Mutations in an antibody Fv modeled against an anti-sigma factor antagonist

The starting design was an antibody Fv that lay across a largely helical face of its target, an anti-sigma factor antagonist from an unclassified Actinomycetota bacterium. Structures and outcomes were computed, not measured, so every statement about binding is a prediction from a modeled interface. Residues are numbered sequentially along each chain.

Target: MVMTLALAVDQTRSPTVLSVGGELDLNTAPELLEALTRLIDAGLRTVIVDLAGVGFCDSSGLSVLVRMRNRLDELGGELTMAGATPIVARVLEVSGLTEVFSIYPSVDEARAALDGPNGLDGPNGPSGLDGSAAGLPDDGRGPGTRLVE

Starting design: VH: EVQLQESGPSLVKPSQTLSLTCSVTGDFRLWWFLSWIRKFPGNKLEYMGYIINIGIAFYHPSLKSRISITRDTSKNQYYLQLNSVTTEDTATYYCASDLQEVWGAGTTVTVSS VL: DIVLTQSPATLSVTPGDSVSLSCRASQSVSTFVHWYQQKSHESPRLLIKYTSELVSGIPSRFSGSGSGTDFTLSINSVETEDFGMYFCQQDYNFTYTFGGGTKLEIK

Folding the sequences together gives this model.
Amino acid sequence: MVMTLALAVDQTRSPTVLSVGGELDLNTAPELLEALTRLIDAGLRTVIVDLAGVGFCDSSGLSVLVRMRNRLDELGGELTMAGATPIVARVLEVSGLTEVFSIYPSVDEARAALDGPNGLDGPNGPSGLDGSAAGLPDDGRGPGTRLVE
Amino acid sequence: EVQLQESGPSLVKPSQTLSLTCSVTGDFRLWWFLSWIRKFPGNKLEYMGYIINIGIAFYHPSLKSRISITRDTSKNQYYLQLNSVTTEDTATYYCASDLQEVWGAGTTVTVSS
Amino acid sequence: DIVLTQSPATLSVTPGDSVSLSCRASQSVSTFVHWYQQKSHESPRLLIKYTSELVSGIPSRFSGSGSGTDFTLSINSVETEDFGMYFCQQDYNFTYTFGGGTKLEIK
């Protein structure tokens, strides 16, 4: 039997949510990489990764998350994480990745943070140009593979 | 601007350990990978391995028994150690940034008696 | 590990010609192929990432295409500064590998 992730994409609201279930390890990490790549190739630039169903994450899983965050950052987008279980949240913390990612306790909280002034970017609204911020800092995005100034 | 520079011996005897340093200047981000890549005589490239700045390293399986990639964040330095070298390890060694957009100038290492 | 086979080994052309360089993977690597140029006595230089994304500062005469196992680097109207070695590289899995290279030389 081949172990696989449970992957689900919710595009009924912006931003898109990718829900992940199972164990993120050497055998399953490529499935996450493929799913995020398909979203990027489809033009999506802001993605919430829902980790509520992830019971284990090793260095292979961390590598995919970092790689895809760096790629989205280079494209002017953002990868946000939500719903990490206590064990996975601890892995993210001790690995130093809480300094890299925007991480929320739940998808609802991630949406609320991203729907502040930026939620006015609907078809009829300005693209967040008036500067009213929900407090989610853009400065949490590092240049992935770019040369730094 | 980020800059990378390799340093270390240019001549190493067989069976010894090759130790190289990649010195980083500029604003190298905490989450970036640093890679070690070598070019053999005959223009063949080998991806030896890489390290995420949090200390997790990944190695090519053919080298896994004798390679180590480490770092010292206080010095902005990354290290390659290759044990039990042979003449087949003669190459130009490069360090490179995440997705290899920034490369060092390379350092040529000859393994001979 | 994933073997990348580049063809041809050598390609002799006249400036102004348009060329295509092939990279074939031993198994699917999705779109995770990157292209490098290396001139004599220089470090490699990234041209294309993720199959088709042109790196900032690289001339638009370079382009990439493909997916799965077959990938192509195209150079429209080769310039004299384009001669040198070209390598493909994959990072689909955790064992990153290079192709054997294609030498682009003046006819």
């Amino acid at each position: 039997m081949v172990m696989t992730l449970a992957l689900a994409v919710d595009q009924t609201r912006s931003p898109t949510v990718l829900s992940v279930g199972g164990e993120l390890d050497l055998n399953t990490a490529p499935e996450l990489l493929e799913a995020l790549t398909r979203l990027i190739d489809a033009g999506l630039r802001t993605v919430i990764v829902d980790l509520a169903g992830v019971g284990f994450c090793d260095s292979s899983g961390l590598s995919v998350l970092v790689r895809m965050r760096n790629r989205l950052d280079e494209l002017g987008g953002e990868l946000t994480m939500a719903g990490a279980t206590p064990i996975v949240a601890r892995v993210l913390e001790v690995s130093g990745l809480t300094e890299v990612f925007s991480i929320y306790p739940s998808v609802d909280e991630a949406r609320a943070a991203l729907d502040g002034p930026n939620g006015l970017d609907g078809p009829n609204g300005p693209s967040g140009l008036d500067g009213s911020a929900a407090g989610l800092p853009d400065d949490g995005r590092g240049p992935g593979t770019r040369l730094v100034e | 601007e980020v800059q990378l520079q390799e340093s270390g011996p240019s001549l190493v005897k067989p069976s010894q350990t090759l130790s190289l340093t990649c010195s980083v200047t500029g604003d190298f981000r905490l989450w970036w990978f640093l890679s070690w890549i070598r070019k053999f005589p005959g223009n063949k490239l080998e991806y030896m391995g890489y390290i995420i700045n949090i200390g997790i390293a990944f190695y090519h399986p053919s080298l896994k028994s004798r390679i180590s990639i480490t770092r010292d964040t206080s010095k902005n330095q990354y290290y390659l150690q290759l044990n039990s070298v042979t003449t087949e390890d003669t190459a130009t060694y490069y360090c490179a940034s995440d997705l290899q957009e920034v490369w060092g100038a390379g350092t040529t290492v000859t393994v001979s008696s | 590990d994933i073997v990348l086979t580049q063809s041809p080994a050598t390609l002799s052309v006249t400036p102004g010609d348009s060329v295509s360089l092939s990279c074939r993977a031993s198994q699917s690597v999705s779109t995770f192929v990157h292209w490098y140029q290396q001139k004599s006595h220089e470090s490699p230089r990234l041209l294309i990432k993720y199959t088709s994304e042109l790196v900032s500062g690289i001339p638009s005469r370079f382009s990439g295409s493909g997916s799965g196992t077959d990938f192509t680097l195209s150079i429209n109207s080769v310039e004299t500064e384009d001669f040198g070695m070209y390598f493909c590289q994959q990072d689909y899995n955790f064992t990153y590998t290079f192709g054997g290279g294609t030498k682009l030389e003046i006819k």

Heavy-chain F33, I52, I56 and F58 covered the target's S59–R67 stretch. Light-chain CDR residues lay against target L33, E34 and T37, while light-chain D91, E53 and K49 formed salt bridges with target R67, R71 and E74, respectively. Each variant was made from, and compared with, the best design so far, termed the incumbent.

Heavy-chain D98→G + light-chain F94→Y was predicted to lower affinity sharply. D98 in CDR-H3 had hydrogen-bonded to target N70, and F94 in CDR-L3 had rested on target L26, A29 and S60. Glycine cannot make that side-chain bond, and tyrosine brings a hydroxyl to a partly nonpolar patch, but the variant could not be placed reliably and neither mutation was isolated.

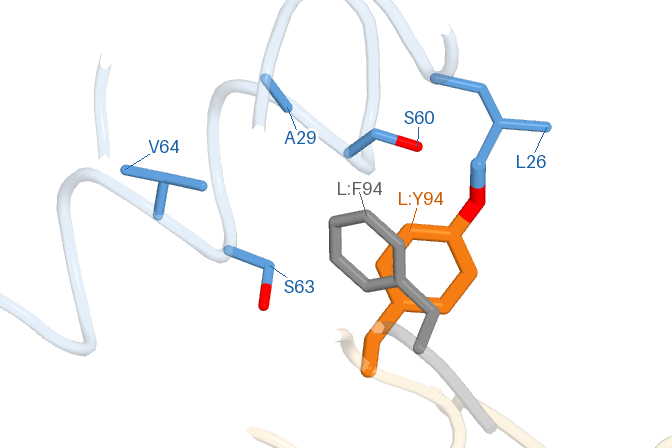
Light-chain F94→Y near target L26, A29 and S60, with the old side chain gray, the new one orange and target residues blue. These views use one predicted model apiece and draw its polar contacts as dashes; the text counts only contacts that most of the models share.

Carrying heavy-chain I52→L, the binder was predicted to bind much like the incumbent. Both isomers lay against target S63, suggesting that this CDR-H2 position tolerated a shift in branching.

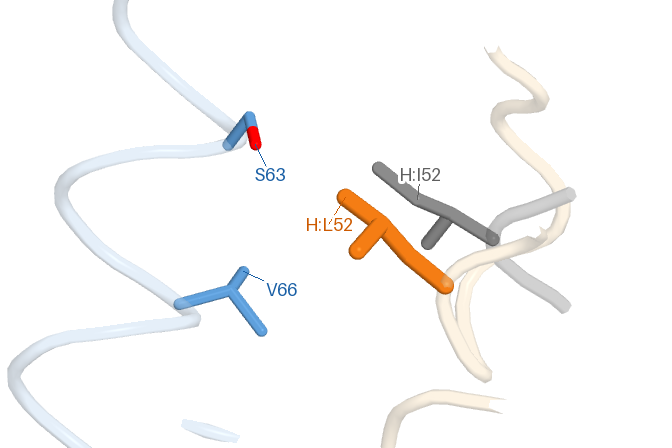
Heavy-chain I52→L with target S63 and V66.

Predicted affinity after light-chain Y50→M + Y96→D was greatly reduced. Y50 in CDR-L2 had leaned on target R71, and Y96 in CDR-L3 had grazed target R67. Although aspartate might seem a natural partner for arginine, no dependable binding arrangement emerged, leaving the cause unresolved.

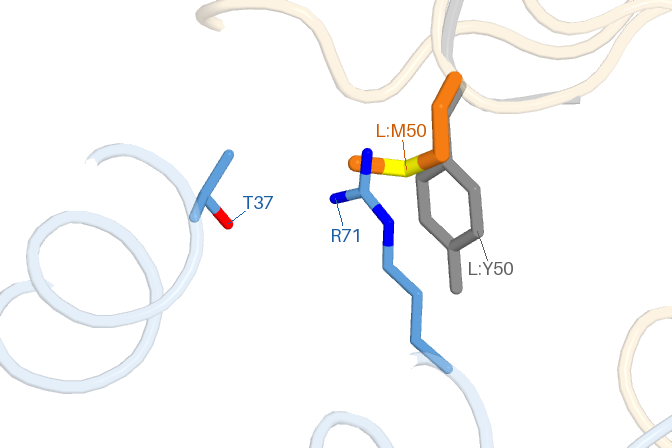
Light-chain Y50→M, overlaid on the incumbent's pose, with target T37 and R71.

For modeled binding, heavy-chain D27→E was essentially neutral. Neither acid kept a steady target contact from this CDR-H1 position, so the extra methylene presumably had little to act on.

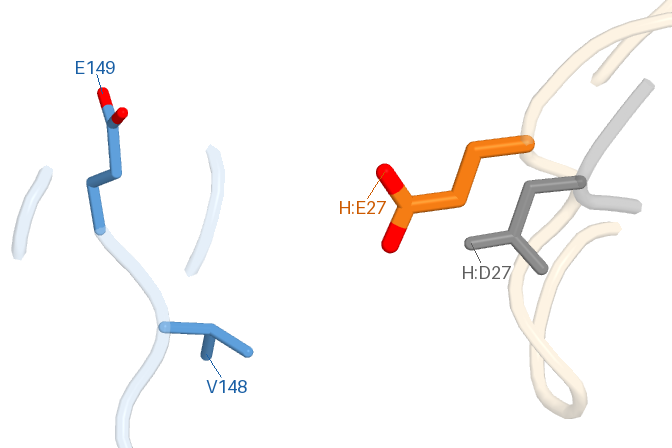
Heavy-chain D27→E with target V148 and E149.

Put simply, light-chain Y92→R was expected to leave the binder holding about as tightly as before. The CDR-L3 tyrosine had contacted and hydrogen-bonded to target E34; arginine formed a salt bridge there instead, and the pose shifted. The charge pair may merely have compensated for the lost ring.

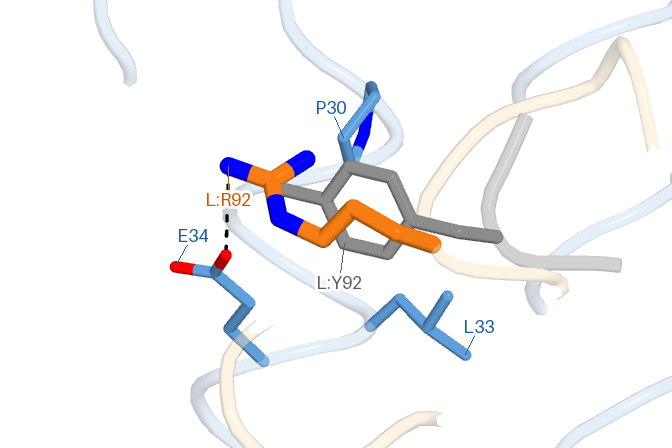
Light-chain Y92→R with target P30, L33 and E34.

With heavy-chain L99→I + light-chain Y92→G, affinity was predicted to hold roughly steady. Heavy-chain position 99, in CDR-H3, had no persistent contact either way. Glycine gave up the interactions with target E34 and only brushed target L33. The binder shifted, bringing light-chain F94 onto target P30 and V64, which may have offset the loss.

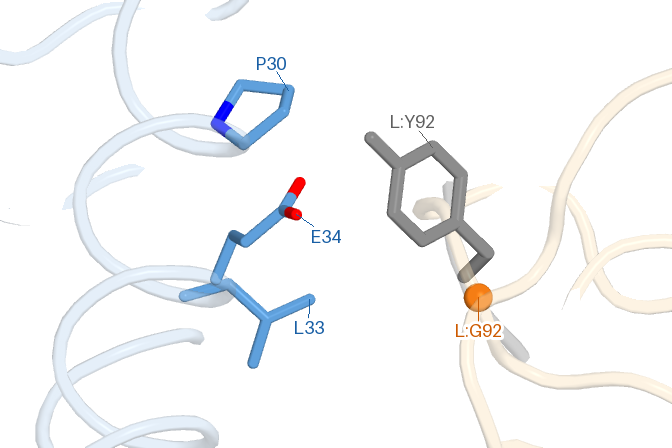
Light-chain Y92→G with target P30, L33 and E34.

Carrying heavy-chain W32→S, the binder was predicted to bind better, and this variant became the incumbent. Neither residue at this CDR-H1 position steadily touched the target. Elsewhere, heavy-chain Y50 gained a hydrogen bond to target S63, and heavy-chain I56 and F58 reached target L62 and S60, respectively. Removing the bulky indole may have let the neighboring loop settle closer.

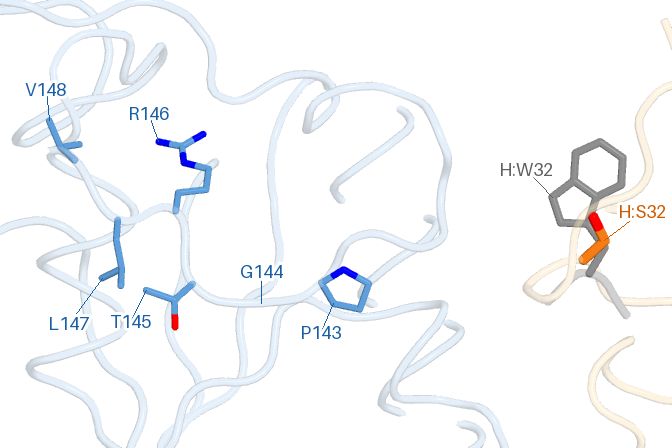
Heavy-chain W32→S with target residues P143 to V148.

Computed affinity after heavy-chain F58→V + light-chain V33→L was improved, and both mutations were carried forward. F58 in CDR-H2 had covered target S59, S60 and S63, which valine scarcely reached; light-chain position 33, in CDR-L1, had no steady contact before or after. Heavy-chain Y50 now pressed against target S63 and heavy-chain I54 against target V100, while heavy-chain W31 lost V100 and light-chain F32 lost target T37. A smaller residue facing the serines may have allowed better seating, but neither mutation can be credited alone.

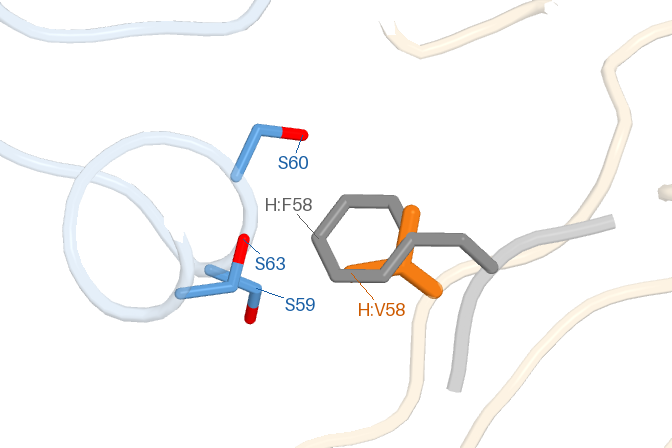
Heavy-chain F58→V with target S59, S60 and S63.

For predicted binding, light-chain Y92→L was beneficial, and it was retained in a new incumbent. Tyrosine had lain on target P30 and E34, hydrogen-bonding to the latter. Leucine gave up that bond but added target L33, and light-chain F32 gained contact with target R67. An unfavorable approach of light-chain E53 to target E74 also disappeared. Given the earlier arginine and glycine variants, a polar bond to E34 appeared dispensable, and the gain plausibly came from a better nonpolar fit.

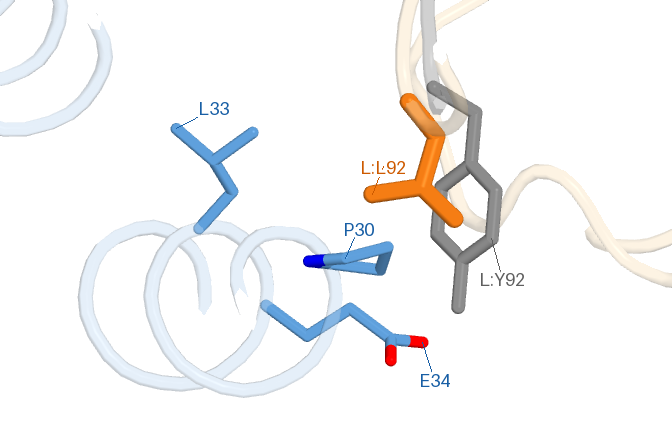
Light-chain Y92→L with target P30, L33 and E34.

Heavy-chain I52→W was expected to make the binder hold far less tightly. Isoleucine had sat on target S63 and V66, and tryptophan extended to target L62 and L97 as well. However, heavy-chain Y50, I54 and I56 lost their packing against target S63, V100 and S59, respectively. The large ring probably made its contacts by displacing its neighbors.

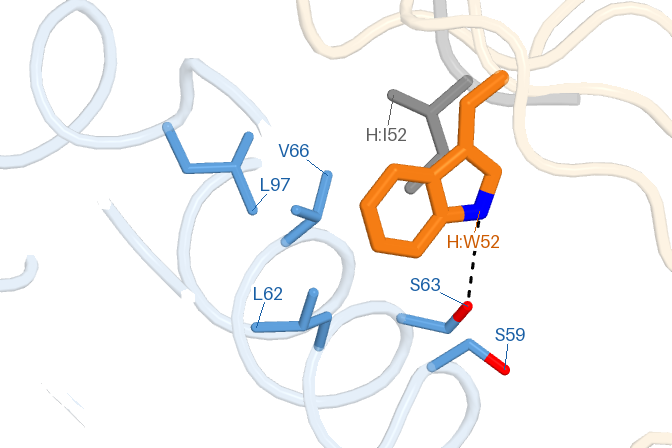
Heavy-chain I52→W with target S59, L62, S63, V66 and L97.

With heavy-chain I52→K, affinity was predicted to fall steeply. No reliable placement was found to replace the one in which isoleucine met target S63 and V66. A long, charged side chain was probably ill suited to this compact, uncharged site.

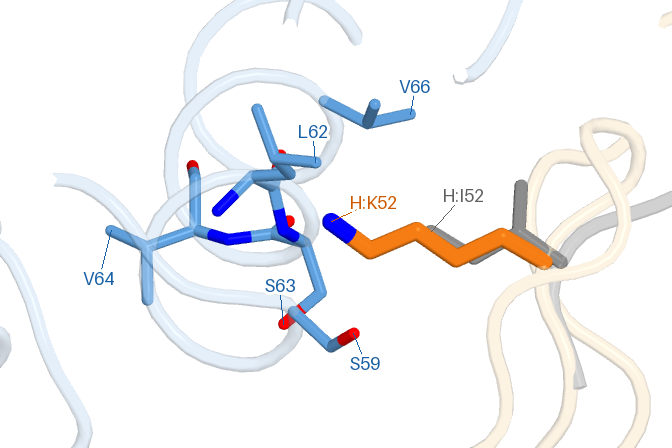
Heavy-chain I52→K, overlaid on the incumbent's pose, with target L62, S63 and V66.

Carrying heavy-chain I52→V, the binder was predicted to bind about as well as the incumbent. Valine preserved the contacts with target S63 and V66 despite being a carbon smaller, consistent with a site that accepted modest aliphatic residues.

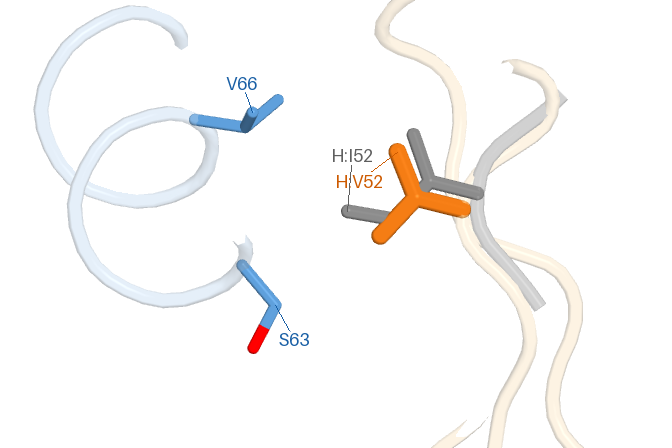
Heavy-chain I52→V with target S63 and V66.

Modeled affinity after light-chain Y50→R + D91→M was greatly reduced. Y50 had rested on target R71, while D91 in CDR-L3 had held target R67 through packing, a salt bridge and a backbone hydrogen bond. The variant had no trustworthy pose. Removing an acid and adding a base opposite these arginines could each be costly, but the effects were not separated.

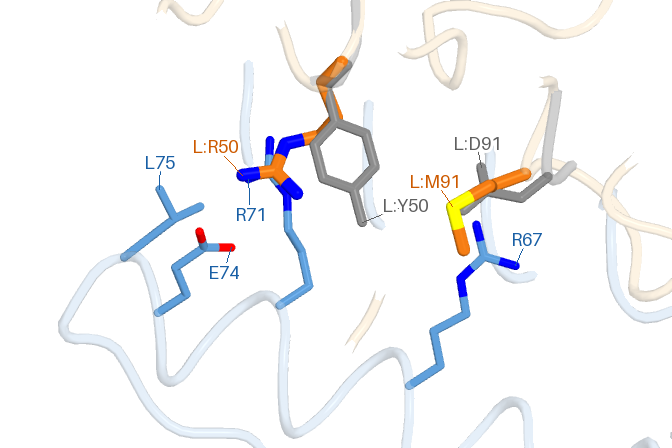
Light-chain Y50→R + D91→M, overlaid on the incumbent's pose, with target R67, R71 and E74.

For predicted binding, light-chain E53→D was roughly neutral. The shorter CDR-L2 acid lost the salt bridge to target R71 and made no lasting contact, implying that the bridge had contributed little.

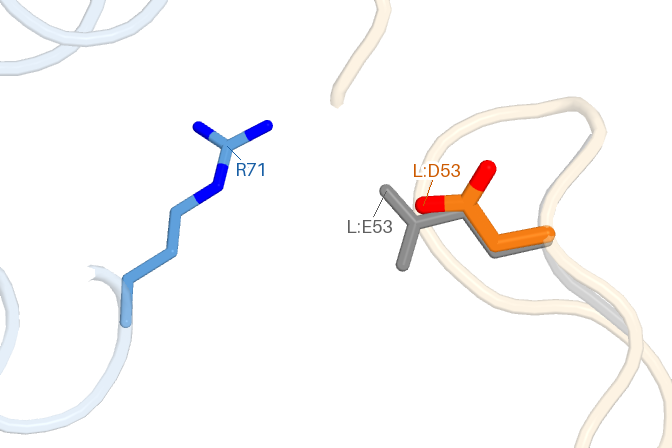
Light-chain E53→D with target R71.

Heavy-chain Y50→N + light-chain F32→Q was expected to leave binding about as tight as before. In CDR-H2, asparagine only skimmed target S63, which tyrosine had both covered and hydrogen-bonded. In CDR-L1, glutamine kept target L33 but lost T37 and R67. New contacts may have compensated, including light-chain Y96 against target R67 and a hydrogen bond from light-chain T31 to target D41.

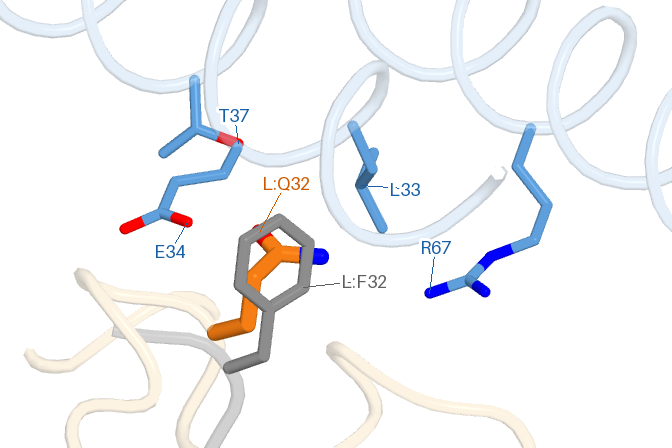
Light-chain F32→Q with target L33, E34, T37 and R67.

With light-chain Y50→N, affinity was predicted to stay about level. Asparagine hardly reached target R71, where the ring had rested. Loss of that ring alone therefore seemed unlikely to explain the earlier paired variants at this position, although methionine and arginine might have brought penalties of their own.

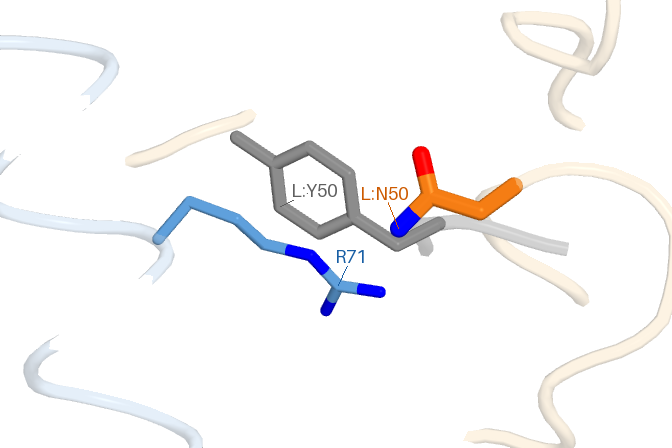
Light-chain Y50→N with target R71.

The best design carried heavy-chain W32→S + F58→V and light-chain V33→L + Y92→L. It had a confidently modeled interface and was predicted to bind far better than the starting design.

Final design: VH: EVQLQESGPSLVKPSQTLSLTCSVTGDFRLWSFLSWIRKFPGNKLEYMGYIINIGIAVYHPSLKSRISITRDTSKNQYYLQLNSVTTEDTATYYCASDLQEVWGAGTTVTVSS VL: DIVLTQSPATLSVTPGDSVSLSCRASQSVSTFLHWYQQKSHESPRLLIKYTSELVSGIPSRFSGSGSGTDFTLSINSVETEDFGMYFCQQDLNFTYTFGGGTKLEIK

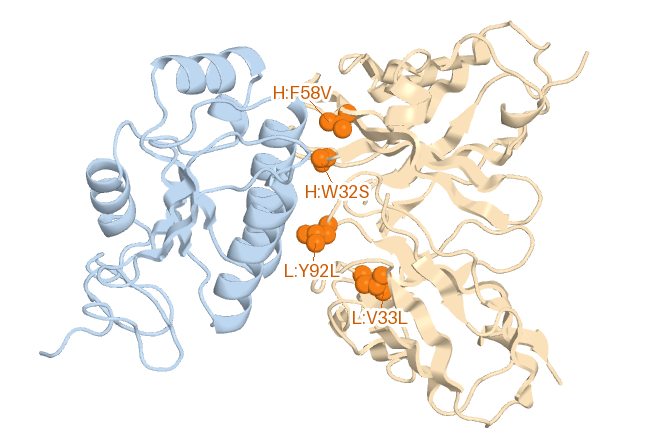
The final complex, with the target pale blue, the binder pale orange and side chains that differ from the start as orange spheres.

Overall, the predictions favored nonpolar side chains of fitting size: isoleucine, leucine or valine at heavy-chain 52 against target S63 and V66, and leucine at light-chain 92 against target P30, L33 and E34. They also favored serine over tryptophan at heavy-chain 32, and heavy-chain V58 together with light-chain L33. Heavy-chain W31, F33, I54 and I56 completed the hydrophobic cover over target L62, V66, L97 and V100, though they were never varied. Target R67 was held by light-chain D91 and Y96, and an acid at 91 seemed worth keeping, although it was never changed alone. The light-chain Y50 and E53 contacts with target R71 were each dispensable. The predictions argued against tryptophan or lysine at heavy-chain 52, and against the pairs heavy-chain D98→G + light-chain F94→Y, light-chain Y50→M + Y96→D, and light-chain Y50→R + D91→M.